Designing a minibinder against a TetR family regulator

A tyrosine on one of the target's helices, its broad ring tipped by a hydroxyl, offered a binder both a surface to lean on and a hydrogen-bonding partner. The target was a TetR family transcriptional regulator from Actinomycetes, and the binder a helical protein of 68 residues. All structures and binding outcomes here were computed, not measured.

Target sequence: MVDPRITRTERATEEAVITLASTRPISQISVSELAEAAGVSRATFYNRYTTPLDVLTRVLRGDLQARRAKDEERRTTSTAPPSVALRLATRDIVDHVERYRGIYRHSQHDSADRGVYDALTEHFTDYGLAFMRTSGHAPPEGINHQIVAQFLAHGFTGALKAWLSDDSISRDELVEAVSAAAPAWWT

Starting binder: PPPPPDDDDERDDRMRRLFDDEVARFRNARRRGDGRRNRDAIDDARFLAGYLARNGYPDLARRLLALL

Predicted starting complex, target first:
């Protein structure tokens, strides 16, 4: 059931967390501050959410899930080679990170803020596991899928962090590097 | 039709996560030694304890207040 007032409350809270987290690390944003910025009471906030990080990761996951769905649809309806599809999917992830660049930059330095990157890495792990099972892009016989998915997910997260830390690295250079490091059996 | 059993389980899980997340946030604020953020963390924690008690979780509320 969707109550229009509840939906409006959720949108307001999500917009407020993005605005605040674009300027400061998420660990520095209190529930009181976020609720006030969203125009909701703290009781209303706690009816749906636990912390500002909870709100932020829901927003980030939502954007990532939409981009994943676009990639999955593209792969079922396109005749493009797998290597092209992988490059397009990688660009979608880079677009995600660029859309939320301040948030990701603010989250690099304090362990209290790492939940943002943990959510990203978890998304990549889940996506990689699904990709290996449903698209016929399984690793070689005898290779543990969970270990490979974790390895690749943390590798992609590390590449994104390196890129965000060095303004001289272009998005095209990042996409090239990630494409080159991808397993041969993904292409 | 009977209500989905998931709603009660989801509420329990959410309230427990709410408690766990707030304990972690409060402890992080104290460890940093930031007086303003520590006051904000205490105020949020007190509000949350009241919320937990009103929603049927007085044991969690008491445990949270004991940290202050």

That tyrosine was Tyr46. The binder's Leu18, from its first helix, and Phe47, Leu48 and Tyr51, from its second, gathered around it, while the binder's Asp43 and Asp44 paired with the target's Arg42. Each mutant was built on the best design so far, the baseline, and compared with it. Mutations always refer to the binder.

1. Arg17Lys, Arg32Glu and Leu48Ile were tested together, and predicted binding weakened sharply. Arg32 had hydrogen-bonded to the target's Ser27 and formed a salt bridge with its Asp110, whereas glutamate, with the opposite charge, found no steady partner. The binder docked differently, with Ile48 against target Val84 instead of Tyr46 and Lys17 grazing target Thr79.

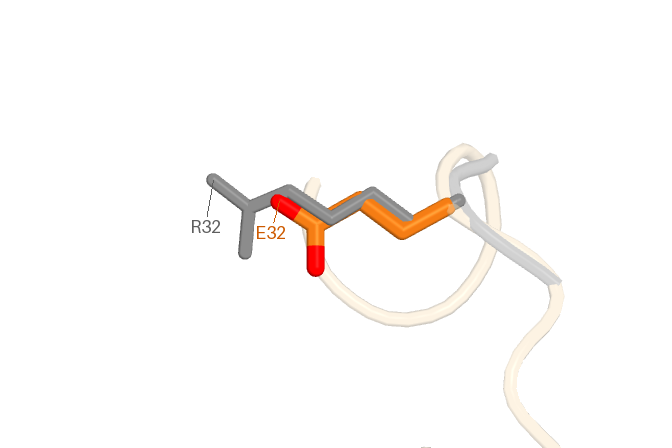
Arg32Glu, with the old binder laid onto the new pose and no target residue near enough to draw; in the close-ups, old side chains are gray, new ones orange and target residues blue. The close-ups each come from a single predicted structure, whose polar contacts are dashed; the text counts only contacts that most of the models share.

2. According to the prediction, Glu22Gln, Arg25Tyr and Phe47Leu made the binder far worse at holding the target. No reliable binding mode emerged. Arg25 had rested on target Thr51, Glu22 had only brushed Tyr46, and Phe47 had covered the target's Arg42, Ala43 and Tyr46, a patch that leucine may be too small to span.

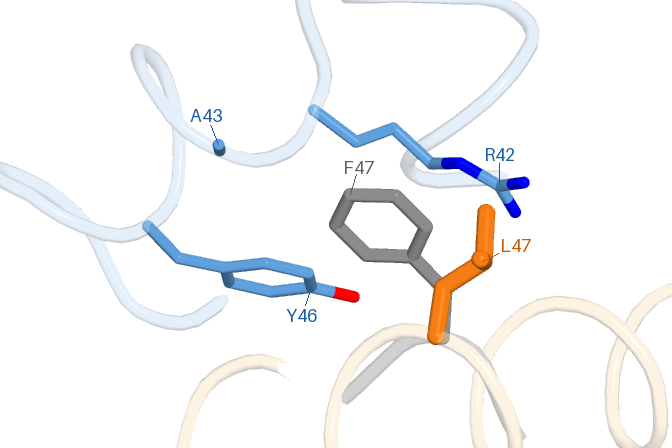
Phe47Leu laid onto the baseline pose, beside target Arg42, Ala43 and Tyr46.

3. The Leu18Met, Glu22Phe, Asp44Ser variant was predicted to bind much worse, and its placement was uncertain. Leu18 had lain against target Tyr46 and Thr50. Asp44 had hydrogen-bonded to the backbone of target Val31 and Ser32 while pairing with Arg42. Serine can hydrogen-bond but cannot form that salt bridge, which may have contributed.

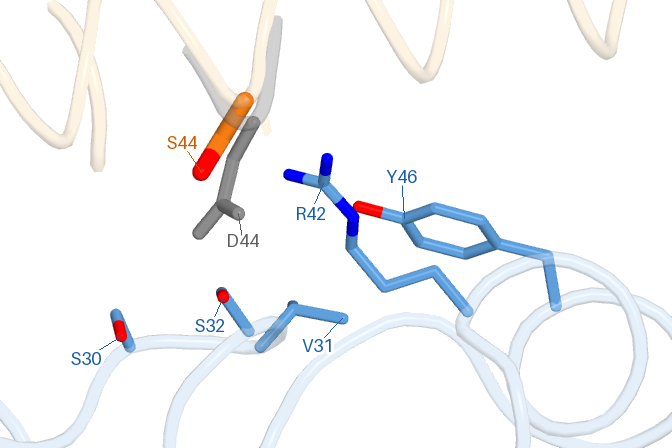
Asp44Ser laid onto the baseline pose, near target Val31, Ser32 and Arg42.

4. Asp43Glu, Phe47Leu, Leu48Met and Tyr51Phe likely disfavored complex formation strongly, leaving no trustworthy pose. Each looked conservative, but together they altered a salt bridge to target Arg42 and the second helix's whole cover over Tyr46. They also removed the hydroxyl from Tyr51, which had hydrogen-bonded to target Asn47 and the Tyr46 backbone. No single culprit could be identified.

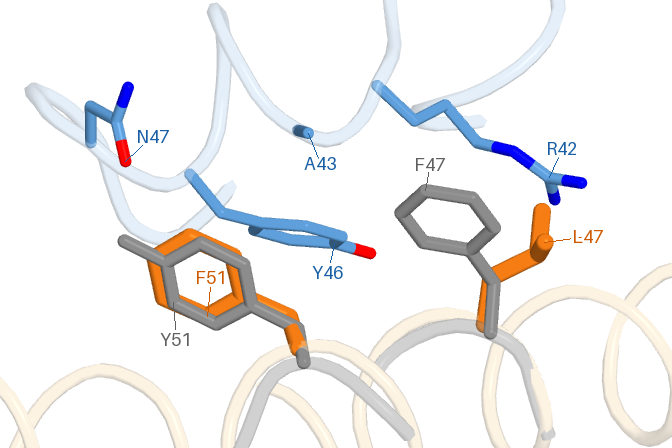
Tyr51Phe and Phe47Leu laid onto the baseline pose, with target Arg42, Ala43, Tyr46 and Asn47.

5. With Arg32Lys, Asp40Phe and Asp44Leu, modelled binding dropped steeply, and the complex could not be placed with confidence. Lysine kept the charge that had paired with target Asp110, and Asp40 had only skimmed target Ser30. Leucine at 44, however, could replace neither the backbone hydrogen bonds nor the salt bridge to target Arg42, making it a plausible suspect.

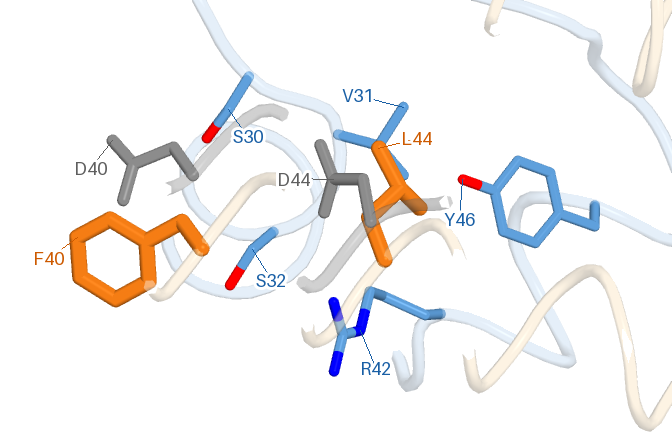
Asp44Leu and Asp40Phe laid onto the baseline pose, near target Ser30, Val31, Ser32 and Arg42.

6. Leu18Phe, Arg37Met and Tyr51Arg severely compromised predicted affinity, with no dependable pose. Methionine could not replace Arg37's hydrogen bond to target Gln28. Position 51 traded a ring lying on the target's Ala43, Tyr46 and Asn47 for a flexible positive side chain, perhaps unwelcome near target Arg42.

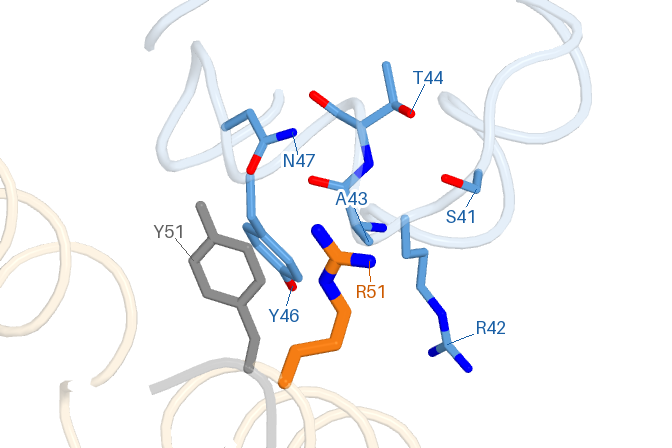
Tyr51Arg laid onto the baseline pose, near target Arg42, Ala43, Tyr46 and Asn47.

7. Leu18Gln, Asp21Trp, Asn28Arg and Tyr51Phe came next, and predicted binding improved. Gln18 kept leucine's packing and added hydrogen bonds to the backbone of target Tyr46 and Tyr49. Trp21 gave up a hydrogen bond to target Thr50 but spread over Ile26, Thr51, Pro52 and Leu53, a largely nonpolar patch suited to a big ring. Arg28 reached the target's Ser27 backbone and packed on Ala112, which asparagine had only grazed. Phe51 lost tyrosine's hydrogen bonds but stayed against target Tyr46 and Asn47.

The pose shifted too: binder Glu22 gained a hydrogen bond to Tyr46 and Arg17 a salt bridge to target Asp54, while Asp44 let go of target Val31. All four mutations entered the baseline, sharing the credit.

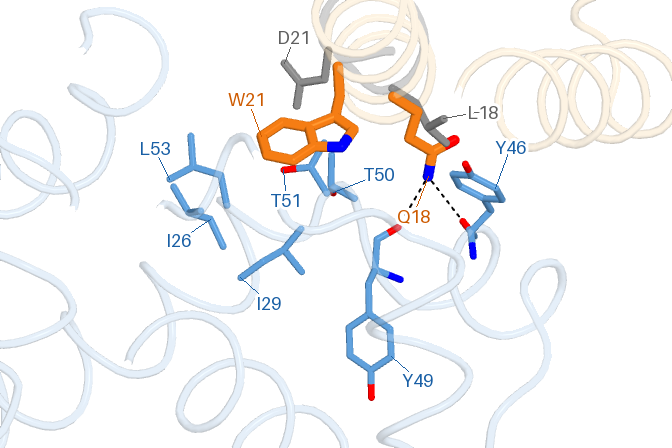
Asp21Trp and Leu18Gln, with the old binder laid onto the new pose, among target Ile26, Tyr46, Tyr49, Thr50, Thr51 and Leu53.

8. According to the prediction, Arg14Phe, Met15Arg and Asp40Thr made the binder better at holding the target. Phe14 kept arginine's packing on target Tyr49 and Thr50 but lost its hydrogen bond to the Tyr46 backbone. Arg15 now supplied such a bond, where methionine had made no steady contact, so two residues seemed to divide the work of one. Thr40 just brushed target Ser30. The binder's Pro1 and Pro2 settled on target Glu10 and Arg58, and Arg17's salt bridge disappeared. All three mutations were carried forward.

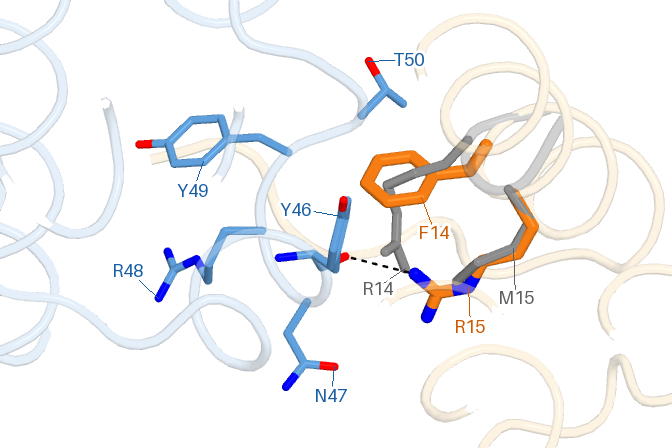
Arg14Phe and Met15Arg beside target Tyr46, Tyr49 and Thr50.

9. The Phe14Val, Arg17Tyr, Arg28Gln, Phe51Met variant was predicted to bind worse. Val14 kept target Thr50 but lost Tyr49, and Met51 kept target Ala43 and Tyr46 but lost Asn47, suggesting that the rings had provided useful breadth. Tyr17 still lay on Thr50, and Gln28 hydrogen-bonded to target Ser27 and Asp110 but left Ala112. Both terminal proline contacts were lost, and the baseline stood.

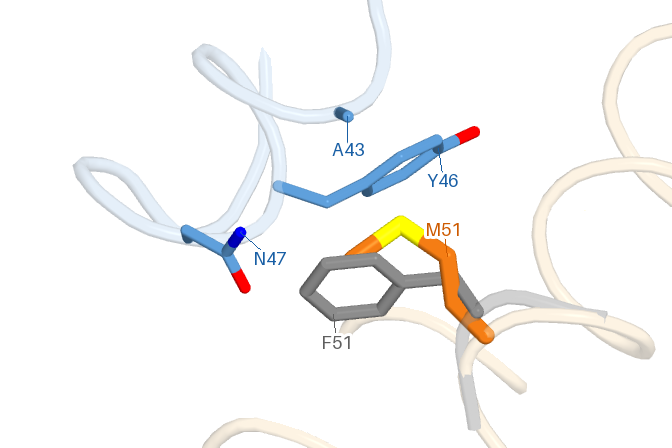
Phe51Met beside target Ala43, Tyr46 and Asn47.

10. Phe14Arg, Gln18Leu, Glu22Phe and Phe51Tyr likely disfavored complex formation heavily, and the pose became uncertain. Three of these restored starting residues, so they were not incompatible with docking in themselves. Still, Leu18 could not make glutamine's hydrogen bonds to the target backbone, nor Phe22 glutamate's bond to Tyr46.

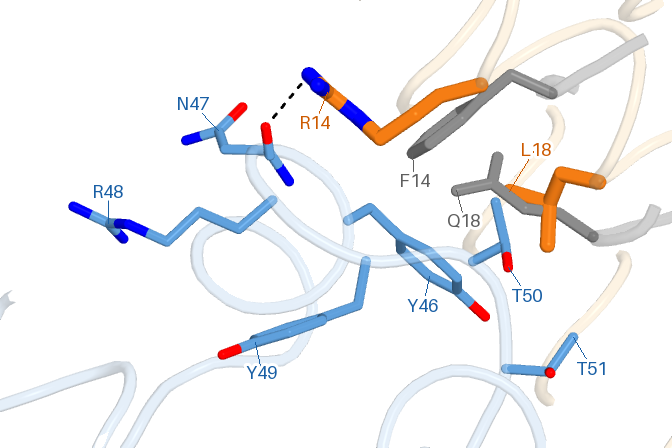
Phe14Arg and Gln18Leu near target Tyr46, Tyr49 and Thr50.

11. With Pro1Asn, Arg15Ile, Gln18Leu and Phe51Val, modelled binding fell a long way, and no convincing pose was found. Ile15 and Leu18 removed the side chains that had hydrogen-bonded to the target's Tyr46 backbone, while valine offered much less surface than Phe51. These losses probably mattered more than Pro1's contact with target Glu10.

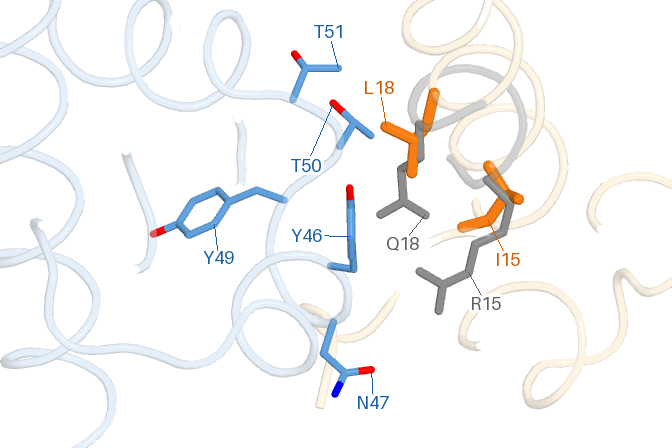
Gln18Leu and Arg15Ile laid onto the baseline pose, near target Tyr46, Tyr49 and Thr50.

12. Phe14Ile, Gln18Arg and Asp44Tyr greatly reduced predicted affinity, leaving the docking unresolved. Position 14 lost the ring that had lain on target Tyr49 and Thr50. Arginine can donate hydrogen bonds but may have been too long for Gln18's place. Tyr44 put a bulky neutral ring where aspartate had engaged target Ser32 and Arg42.

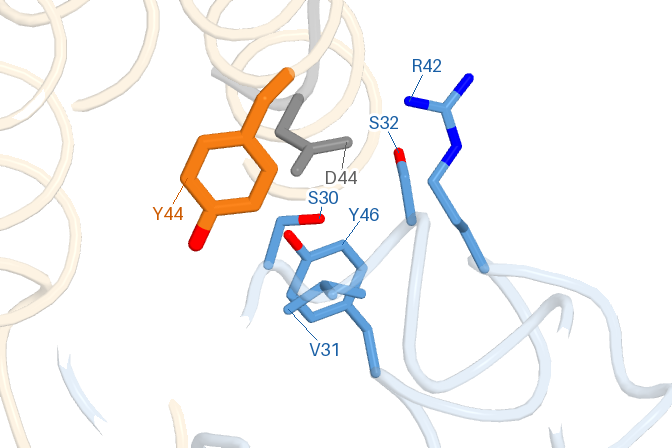
Asp44Tyr laid onto the baseline pose, near target Ser32 and Arg42.

13. Pro1Ala, Pro2Glu and Pro4Tyr were tested together, and predicted binding was essentially unchanged. Ala1 still touched target Glu10, Glu2 left target Arg58 and only grazed Arg48, and Tyr4 skimmed target Asn47 as proline had. The tail's contacts thus appeared to count for little, and the baseline was kept.

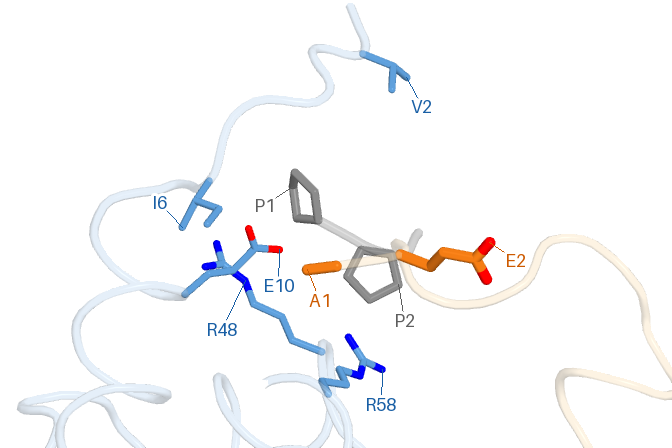
Pro1Ala and Pro2Glu, with target Glu10, Arg48 and Arg58.

14. According to the prediction, Arg37Gln, Asp44Ala and Phe47Ser made the binder far worse at holding the target, with no credible pose. Arg37 was by now a marginal contact. The likelier causes were the other two, which removed a charge and a ring that had both met target Arg42, along with the ring's packing on Ala43 and Tyr46.

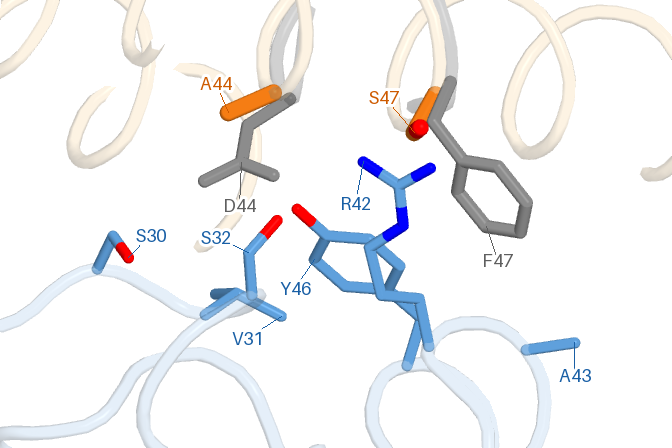
Phe47Ser and Asp44Ala laid onto the baseline pose, near target Ser32, Arg42, Ala43 and Tyr46.

15. The Glu22Val, Arg25Asn, Phe47Asp, Leu48Ile variant was predicted to bind much worse. Asp47 formed a salt bridge with target Arg42 and a hydrogen bond to Tyr46, but gave up the ring's packing on Ala43 and Tyr46. Val22 lost glutamate's hydrogen bond and Asn25 left target Ser30, while Ile48 stayed on Tyr46. The salt bridges from binder Arg32 and Asp43 also vanished, so the new polar contacts apparently could not cover the losses.

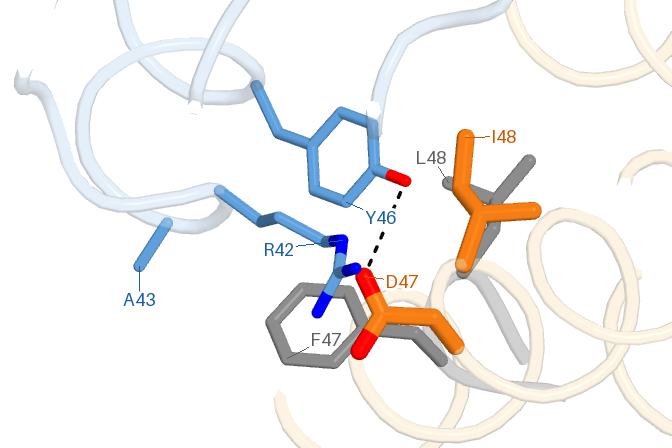
Phe47Asp and Leu48Ile beside target Arg42, Ala43 and Tyr46.

16. Glu22Met, Arg32Tyr, Asp43Glu and Asp44Tyr likely disfavored complex formation strongly, and no firm pose emerged. The tyrosines removed the charges that had paired with target Asp110 and Arg42, and Met22 was a poor substitute for glutamate's hydrogen bond to Tyr46. Glu43 kept its charge, but any benefit of that was hidden.

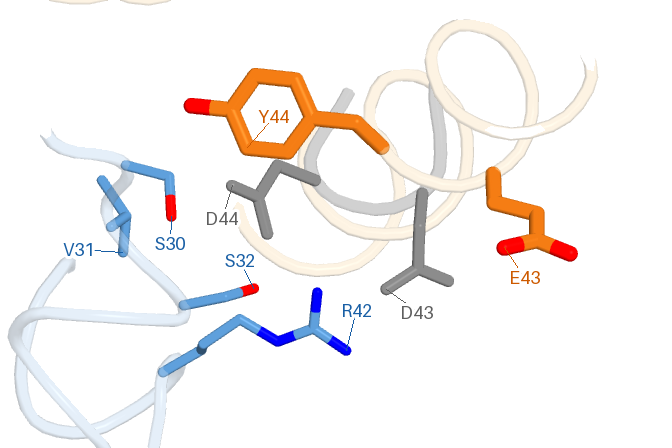
Asp44Tyr and Asp43Glu laid onto the baseline pose, near target Ser32 and Arg42.

The best design was mutant 8, carrying Arg14Phe, Met15Arg, Leu18Gln, Asp21Trp, Asn28Arg, Asp40Thr and Tyr51Phe. It was predicted to bind far better than the start, with a confidently modelled interface.

Final binder: PPPPPDDDDERDDFRRRQFDWEVARFRRARRRGDGRRNRTAIDDARFLAGFLARNGYPDLARRLLALL

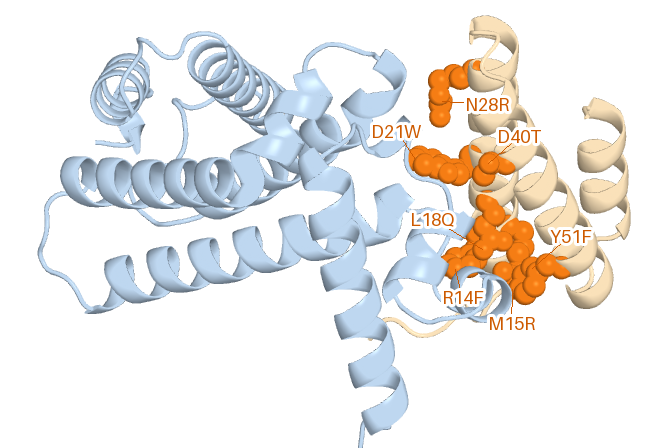
The final complex, with the target pale blue, the binder pale orange and side chains that differ from the start as orange spheres.

Because mutations always came in groups, the preferences at individual positions remain inferences. The predictions favored surrounding the target's Tyr46 with packing from binder Phe47, Leu48 and Phe51 and hydrogen bonds from Arg15, Gln18 and Glu22. They favored large rings nearby: Phe14 on target Tyr49 and Thr50, and Trp21 on the patch formed by target Ile26, Pro52 and Leu53. Polar anchors completed the interface, with binder Asp43 and Asp44 facing target Arg42, Arg32 facing target Asp110, and Arg28 reaching the target's Ser27 backbone.

The changes to avoid, on this evidence, were shrinking the rings at binder positions 14, 47 and 51, removing the charge at 32 or 44, and stripping the hydrogen-bonding side chains around Tyr46. The predictions left more freedom in the binder's N-terminal tail.